# Mutating a minibinder against sirohydrochlorin chelatase

Target, sirohydrochlorin chelatase from Tepidiphilus: MNTTPAVILFAHGARDPQWAEPVLAVAQQLRQSLPGAFVQPAFLEFLPPGLPEAVEVALARGHRRVVLVPVFIAVGGHLREDLPRLVDSVRAAHPDVSIEVLPALGATESVRRAMADTVLEWVVGGV

Starting binder: QSAIELYLRIQRAAVHFIQQGSEEARREYNEAKRLLLALLAAENEDSEEAERKARQYEREIDYFDEAMREARERRRRRQQ

Modelled complex:
């Protein structure tokens, strides 16, 4: 039994594979900071894997605790309804797995602060 | 095929192998890995940025190599 969490970075995805690069970069940094954790990007559309597949991979590796991190600026529109439904369907398929859904990254003050600081550096540094 | 496309092939094959343990998935993983490493070697000669990106992809390949080994070992233990 693996007691460390599997961390799923859940993002929208796009037809252009380059869209995945920032999510992969976050995954890489996280893997260095969380020894023993399995970190797996997953995508709503276009890019593999989807959320159900990512959870199955975590289970195959022996994880029974999953932390799902929505990599979004905001959760709105169809995603507000679709994400809970998708998570509920995965919970129903795997009742022995604990799935904790964290707030979207854009909803966190630290992420918003980092975005603002970066823009400020560009604006001030360009002068 | 671009580096990111080959990397996503590697990821897809690794996920399938972790799920299913098929030898077909393992062969695809190794082929895509070979192609990506060759591409990165050709591009790496051109700039420090290319070298840095190559190292990033190589670390990710190492991560998936380990994940595949662990999945295979866990599958063997379950069969005992």
């Amino acid at each position: 039994m693996n007691t460390t969490p599997a961390v799923i970075l859940f993002a929208h995805g796009a037809r252009d594979p380059q869209w995945a690069e920032p999510v992969l970069a976050v995954a890489q940094q996280l893997r260095q900071s969380l020894p023993g954790a399995f970190v797996q990007p997953a995508f709503l559309e276009f890019l593999p894997p989807g959320l159900p597949e990512a959870v199955e991979v975590a289970l195959a590796r022996g994880h029974r605790r999953v932390v799902l991190v929505p990599v979004f600026i905001a959760v709105g529109g169809h995603l507000r309804e679709d994400l809970p439904r998708l998570v509920d369907s995965v919970r129903a398929a795997h009742p022995d797995v604990s799935i904790e859904v964290l707030p979207a990254l854009g909803a966190t003050e630290s992420v918003r602060r980092a975005m603002a600081d970066t823009v400020l550096e560009w604006v001030v540094g360009g002068v | 095929q671009s580096a990111i496309e080959l990397y996503l092939r590697i990821q897809r094959a690794a996920v399938h192998f972790i799920q299913q343990g098929s030898e077909e998935a393992r062969r695809e993983y190794n082929e895509a890995k070979r192609l990506l490493l060759a591409l990165l070697a050709a591009e790496n000669e051109d700039s420090e940025e290319a070298e840095r990106k190559a190292r990033q992809y190589e670390r990710e390949i190492d991560y998936f190599d380990e994940a595949m080994r662990e999945a295979r070992e866990r599958r063997r233990r379950r069969q005992q």

All structures were modelled and all binding outcomes predicted from them, not measured.

## K53T

K53T was predicted to be binding-neutral. The binder's lysine, on helix 3, had formed a salt bridge with target E21. Threonine is short and uncharged, so the bridge may have been dispensable, although the mutant could not be placed reliably. The starting binder remained the working design.

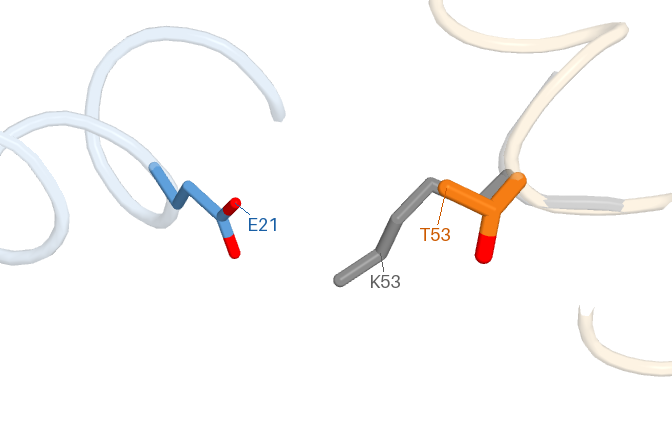
K53T overlaid on the earlier pose near target E21, with the old side chain gray, the new one orange and target residues blue. Dashes in these pictures mark polar contacts in a single prediction; only those that persist from model to model count as bonds in the text.

## Q11S

With Q11S, predicted binding was unaffected. On binder helix 1, glutamine had hydrogen-bonded to the backbone of target P48, whereas the shorter serine only grazed target Q40 and P49. New contacts from binder I4 to target A20 and binder E70 to target R61 may have compensated. Q11 was retained.

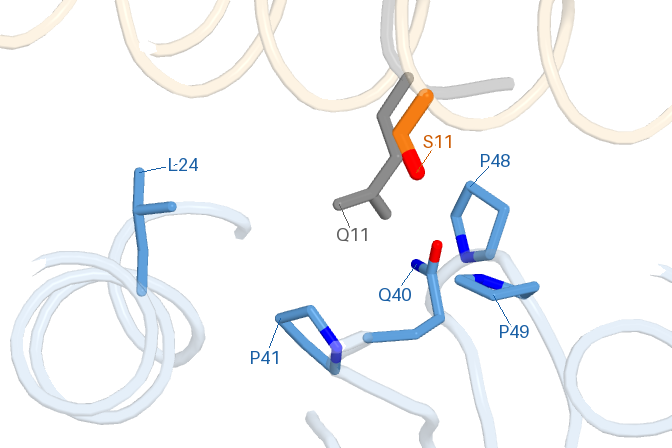
Q11S with target Q40, P48 and P49.

## Y7K and Y63Q

With Y7K and Y63Q, predicted affinity fell. Binder Y7 had rested against target L24, while binder Y63 lay against target R31 and F38 and hydrogen-bonded to the V39 backbone. Losing aromatic surface was a plausible cause, but the mutant's pose was uncertain and neither mutation was tested alone. Both tyrosines stayed.

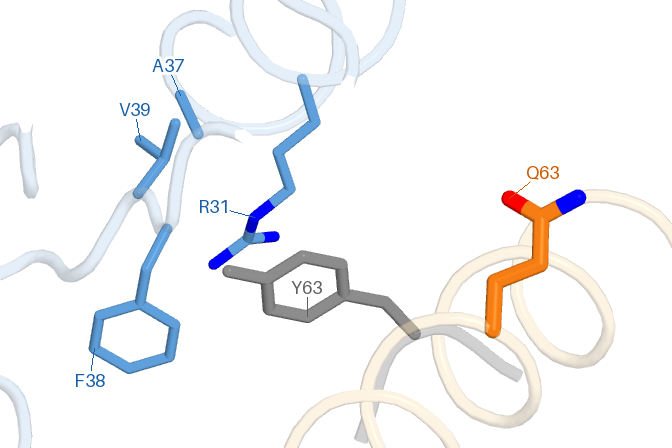
Y63Q overlaid on the earlier pose near target R31, F38 and V39.

## R59K

When R59K was applied, modelled binding stayed flat. The binder's arginine had only brushed target Q28 and Q32, so an exchange that preserved its charge probably put little at stake. No reliable pose emerged, and the working design was unchanged.

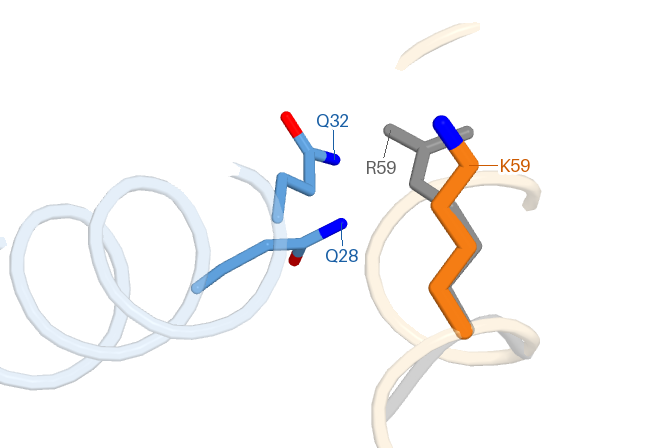
R59K with target Q28 and Q32.

## Y57H and Y63F

The mutant carrying Y57H and Y63F was predicted to bind more loosely. Binder Y57 had made only marginal contact with target E21. At binder position 63, phenylalanine kept the ring but lacked a hydroxyl to offer the backbone of target V39. That may have mattered, though the paired mutations and an uncertain pose left the cause open. Neither was kept.

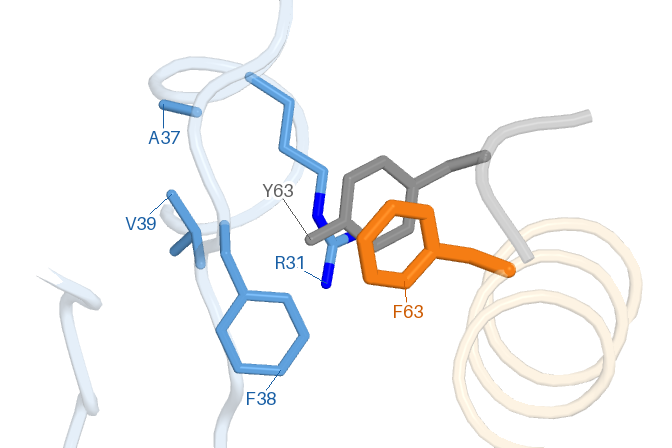
Y63F with target R31, F38 and V39.

## E60D and E70D

The E60D and E70D mutant was predicted to be as good a binder as the working design. Both salt bridges survived the shortening, from binder position 60 to target R31 and from position 70 to target R61. The flexible arginines apparently accommodated either acid. The glutamates were retained.

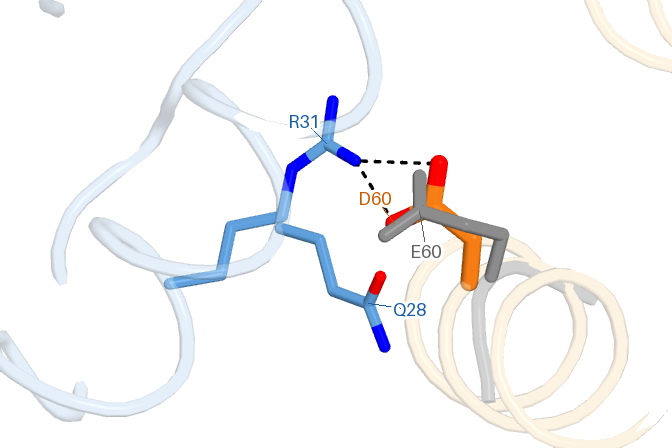
E60D with target Q28 and R31.

## R12N

R12N was a predicted gain for binding. Asparagine lay against target P48, as arginine had, so the local contact did not explain the result. Elsewhere, binder I4 and L8 met target L24 and binder Y7 hydrogen-bonded to target R31, while binder Q11 lost its bond to the P48 backbone. Helix 1 may have settled differently. This mutant became the working design.

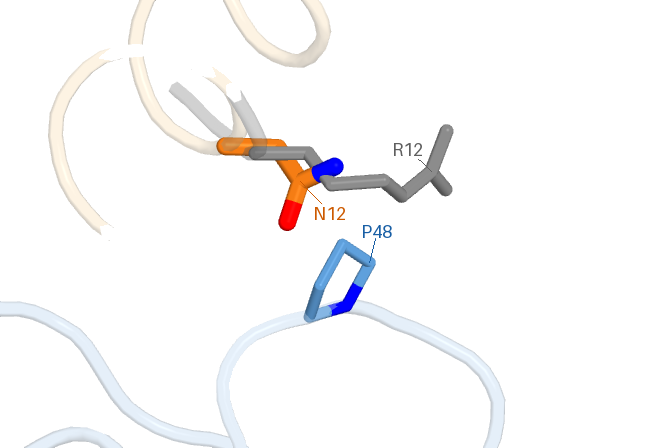
R12N with target P48.

## V15L

With V15L, predicted binding improved greatly. The binder's valine had touched target P49 and V57. Leucine kept those contacts and reached F38 and Q40 on the target's strands, suggesting that it filled space valine had left open. Binder Q11 also gained a hydrogen bond to target Q40. L15 joined N12 in the working design.

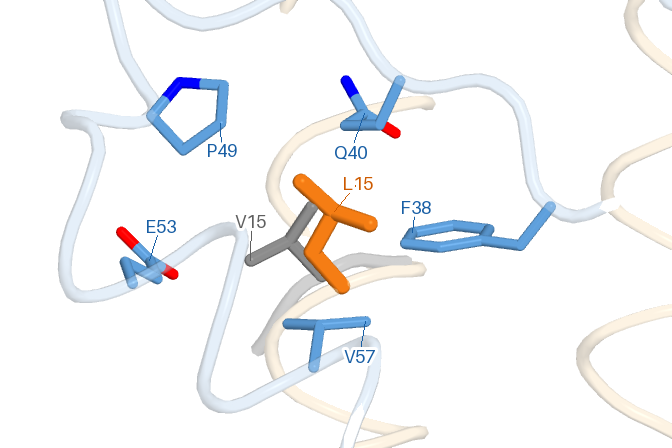
V15L with target F38, Q40, P49 and V57.

## N12R and R74T

With N12R and R74T, modelled affinity fell. The restored binder R12 only skimmed target P48. Binder R74 had lain against target R61 and hydrogen-bonded to its backbone, whereas threonine held no lasting contact. Either mutation could have contributed, and arginine had already fared worse than asparagine at position 12. Both were dropped.

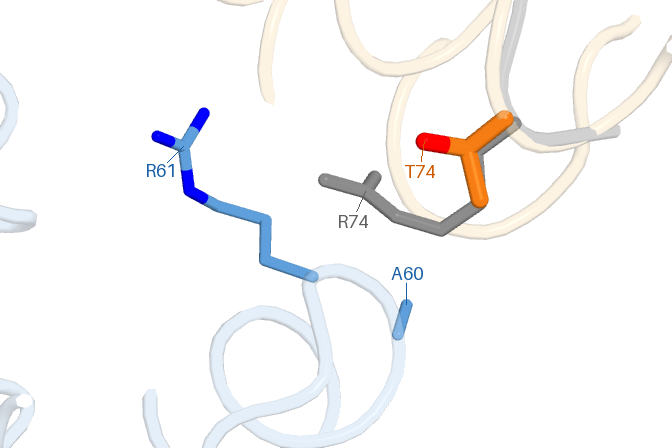
R74T with target A60 and R61.

## L8Q and I18L

When L8Q and I18L were applied, predicted binding went down sharply. Binder Q8 still touched target P17, but brought a polar amide to a nonpolar ring. Binder L18 kept isoleucine's contact with target V57 but lost R61. Binder E5, N12 and H16 also lost contacts with target P17, P48 and E53, respectively. Helix 1 seemed less well seated, though neither mutation could be singled out. The working design stood.

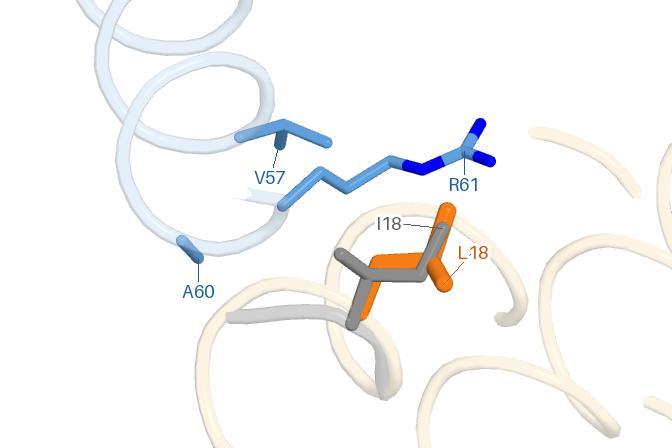
I18L with target V57, A60 and R61.

## E5Q

The E5Q mutant was predicted to bind just like the working design. Glutamate and glutamine both rested against target P17, a contact that presumably needed no charge. Binder E5 stayed.

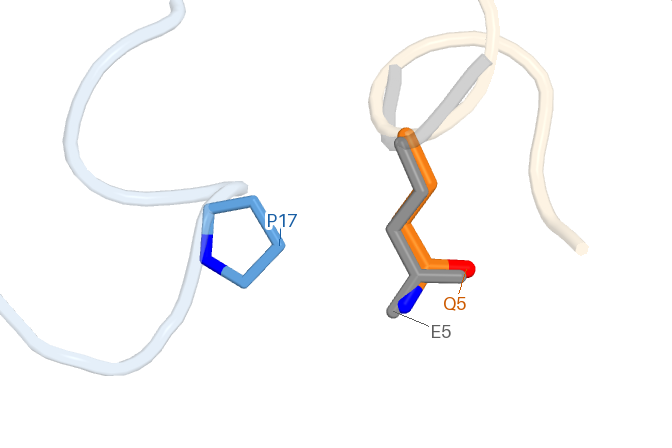
E5Q with target P17.

## L8F and Q56F

The L8F and Q56F mutant was predicted to be a better binder than the working design. Binder L8 had touched only target P17, whereas phenylalanine also reached A20, F43, L47 and P48. On helix 3, binder F56 gave up glutamine's side-chain hydrogen bond to target Q28, but lay across target L24, A25 and Q28, with a backbone hydrogen bond to Q28.

Binder Q11 regained its bond to the target P48 backbone, while binder I4 and E5 lost contact with target E21 and P17, respectively. Both rings plausibly helped by covering nonpolar surface, though their shares could not be separated. Both entered the working design.

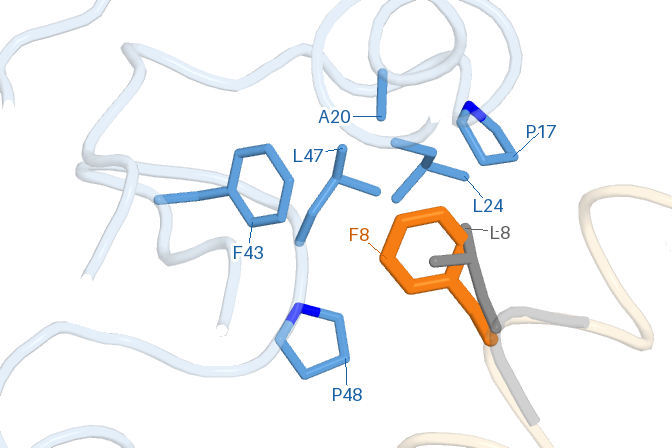
L8F with target P17, A20, F43, L47 and P48.

## F56L

F56L was a predicted loss for binding. Leucine kept the contacts with target A25 and Q28 but no longer reached L24, and a new hydrogen bond from binder Y57 to target E21 did not make up the difference. The ring's reach therefore appeared to matter, beyond hydrophobicity alone. Binder F56 stayed.

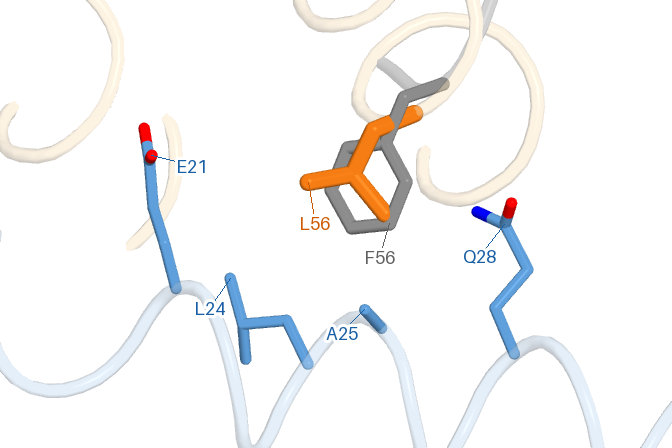
F56L with target L24, A25 and Q28.

## F56Y and E60Y

With F56Y and E60Y, predicted binding suffered badly. Binder E60 had formed a salt bridge with target R31 and a hydrogen bond with Q28. Tyrosine removed that charge, while binder Y56 added a hydroxyl to the ring that had covered target L24 and A25. Lost pairing or crowding could have been responsible, but the pose was too uncertain to tell. Neither was adopted.

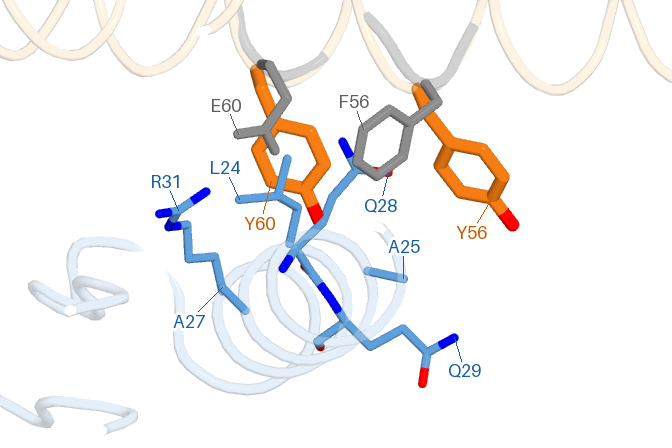
F56Y and E60Y overlaid on the earlier pose near target L24, A25, Q28 and R31.

## Q19R

With Q19R, predicted affinity stayed where it was. The binder's glutamine had hydrogen-bonded to target E53 and touched V57. Arginine kept the V57 contact and formed salt bridges with target E53 and E56, perhaps gaining nothing because water competes well for surface charges. Q19 was retained.

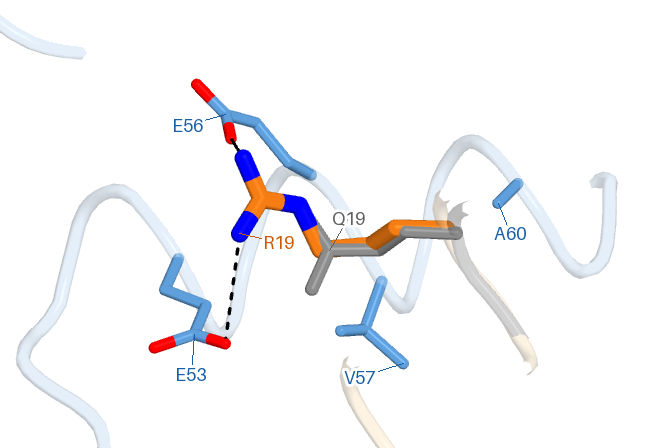
Q19R with target E53, E56 and V57.

## I18V

When I18V was applied, modelled binding stayed flat. Valine touched target V57 and R61, as isoleucine had. Both branch at the beta carbon, a shape that may suit this site, since the unrelated branching of leucine had coincided with losing R61. Binder I18 stayed.

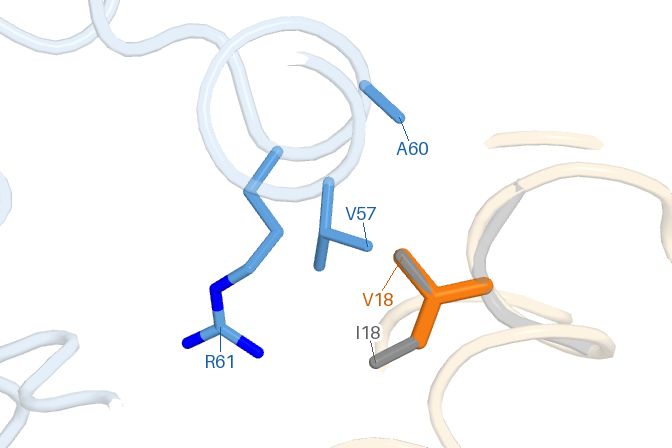
I18V with target V57, A60 and R61.

## The final design

The best design carried L8F, R12N, V15L and Q56F. It was predicted to bind far better than the starting binder, and its interface was modelled with confidence.

Final binder: QSAIELYFRIQNAALHFIQQGSEEARREYNEAKRLLLALLAAENEDSEEAERKARFYEREIDYFDEAMREARERRRRRQQ

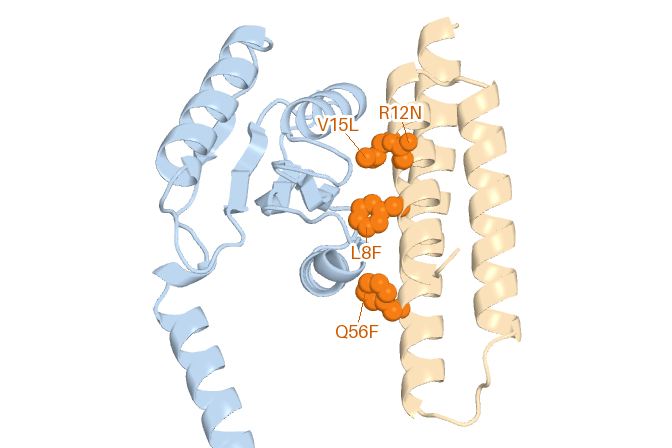
The final complex, with the target pale blue, the binder pale orange and the mutated side chains as orange spheres.

## What this target wants

The predictions favored well-fitted hydrophobic side chains on binder helices 1 and 3. The clearest case was leucine at 15, between target Q40, P49 and V57. The best design also had phenylalanine at 8, against target P17, A20, F43, L47 and P48, and phenylalanine at 56, across target L24, A25 and Q28. Asparagine was preferred to arginine at 12, and either isoleucine or valine served at 18.

Acids at binder positions 60 and 70 suited target R31 and R61, with either length tolerated. Binder Y7, Y63 and R74 looked worth keeping, although each was changed only alongside another mutation. Positions 5, 11, 19, 53 and 59 tolerated the substitutions tried, and extra salt bridges at 19 brought no predicted benefit.

The predictions argued against shrinking binder F56 to leucine, and most strongly against the pairs L8Q with I18L and F56Y with E60Y.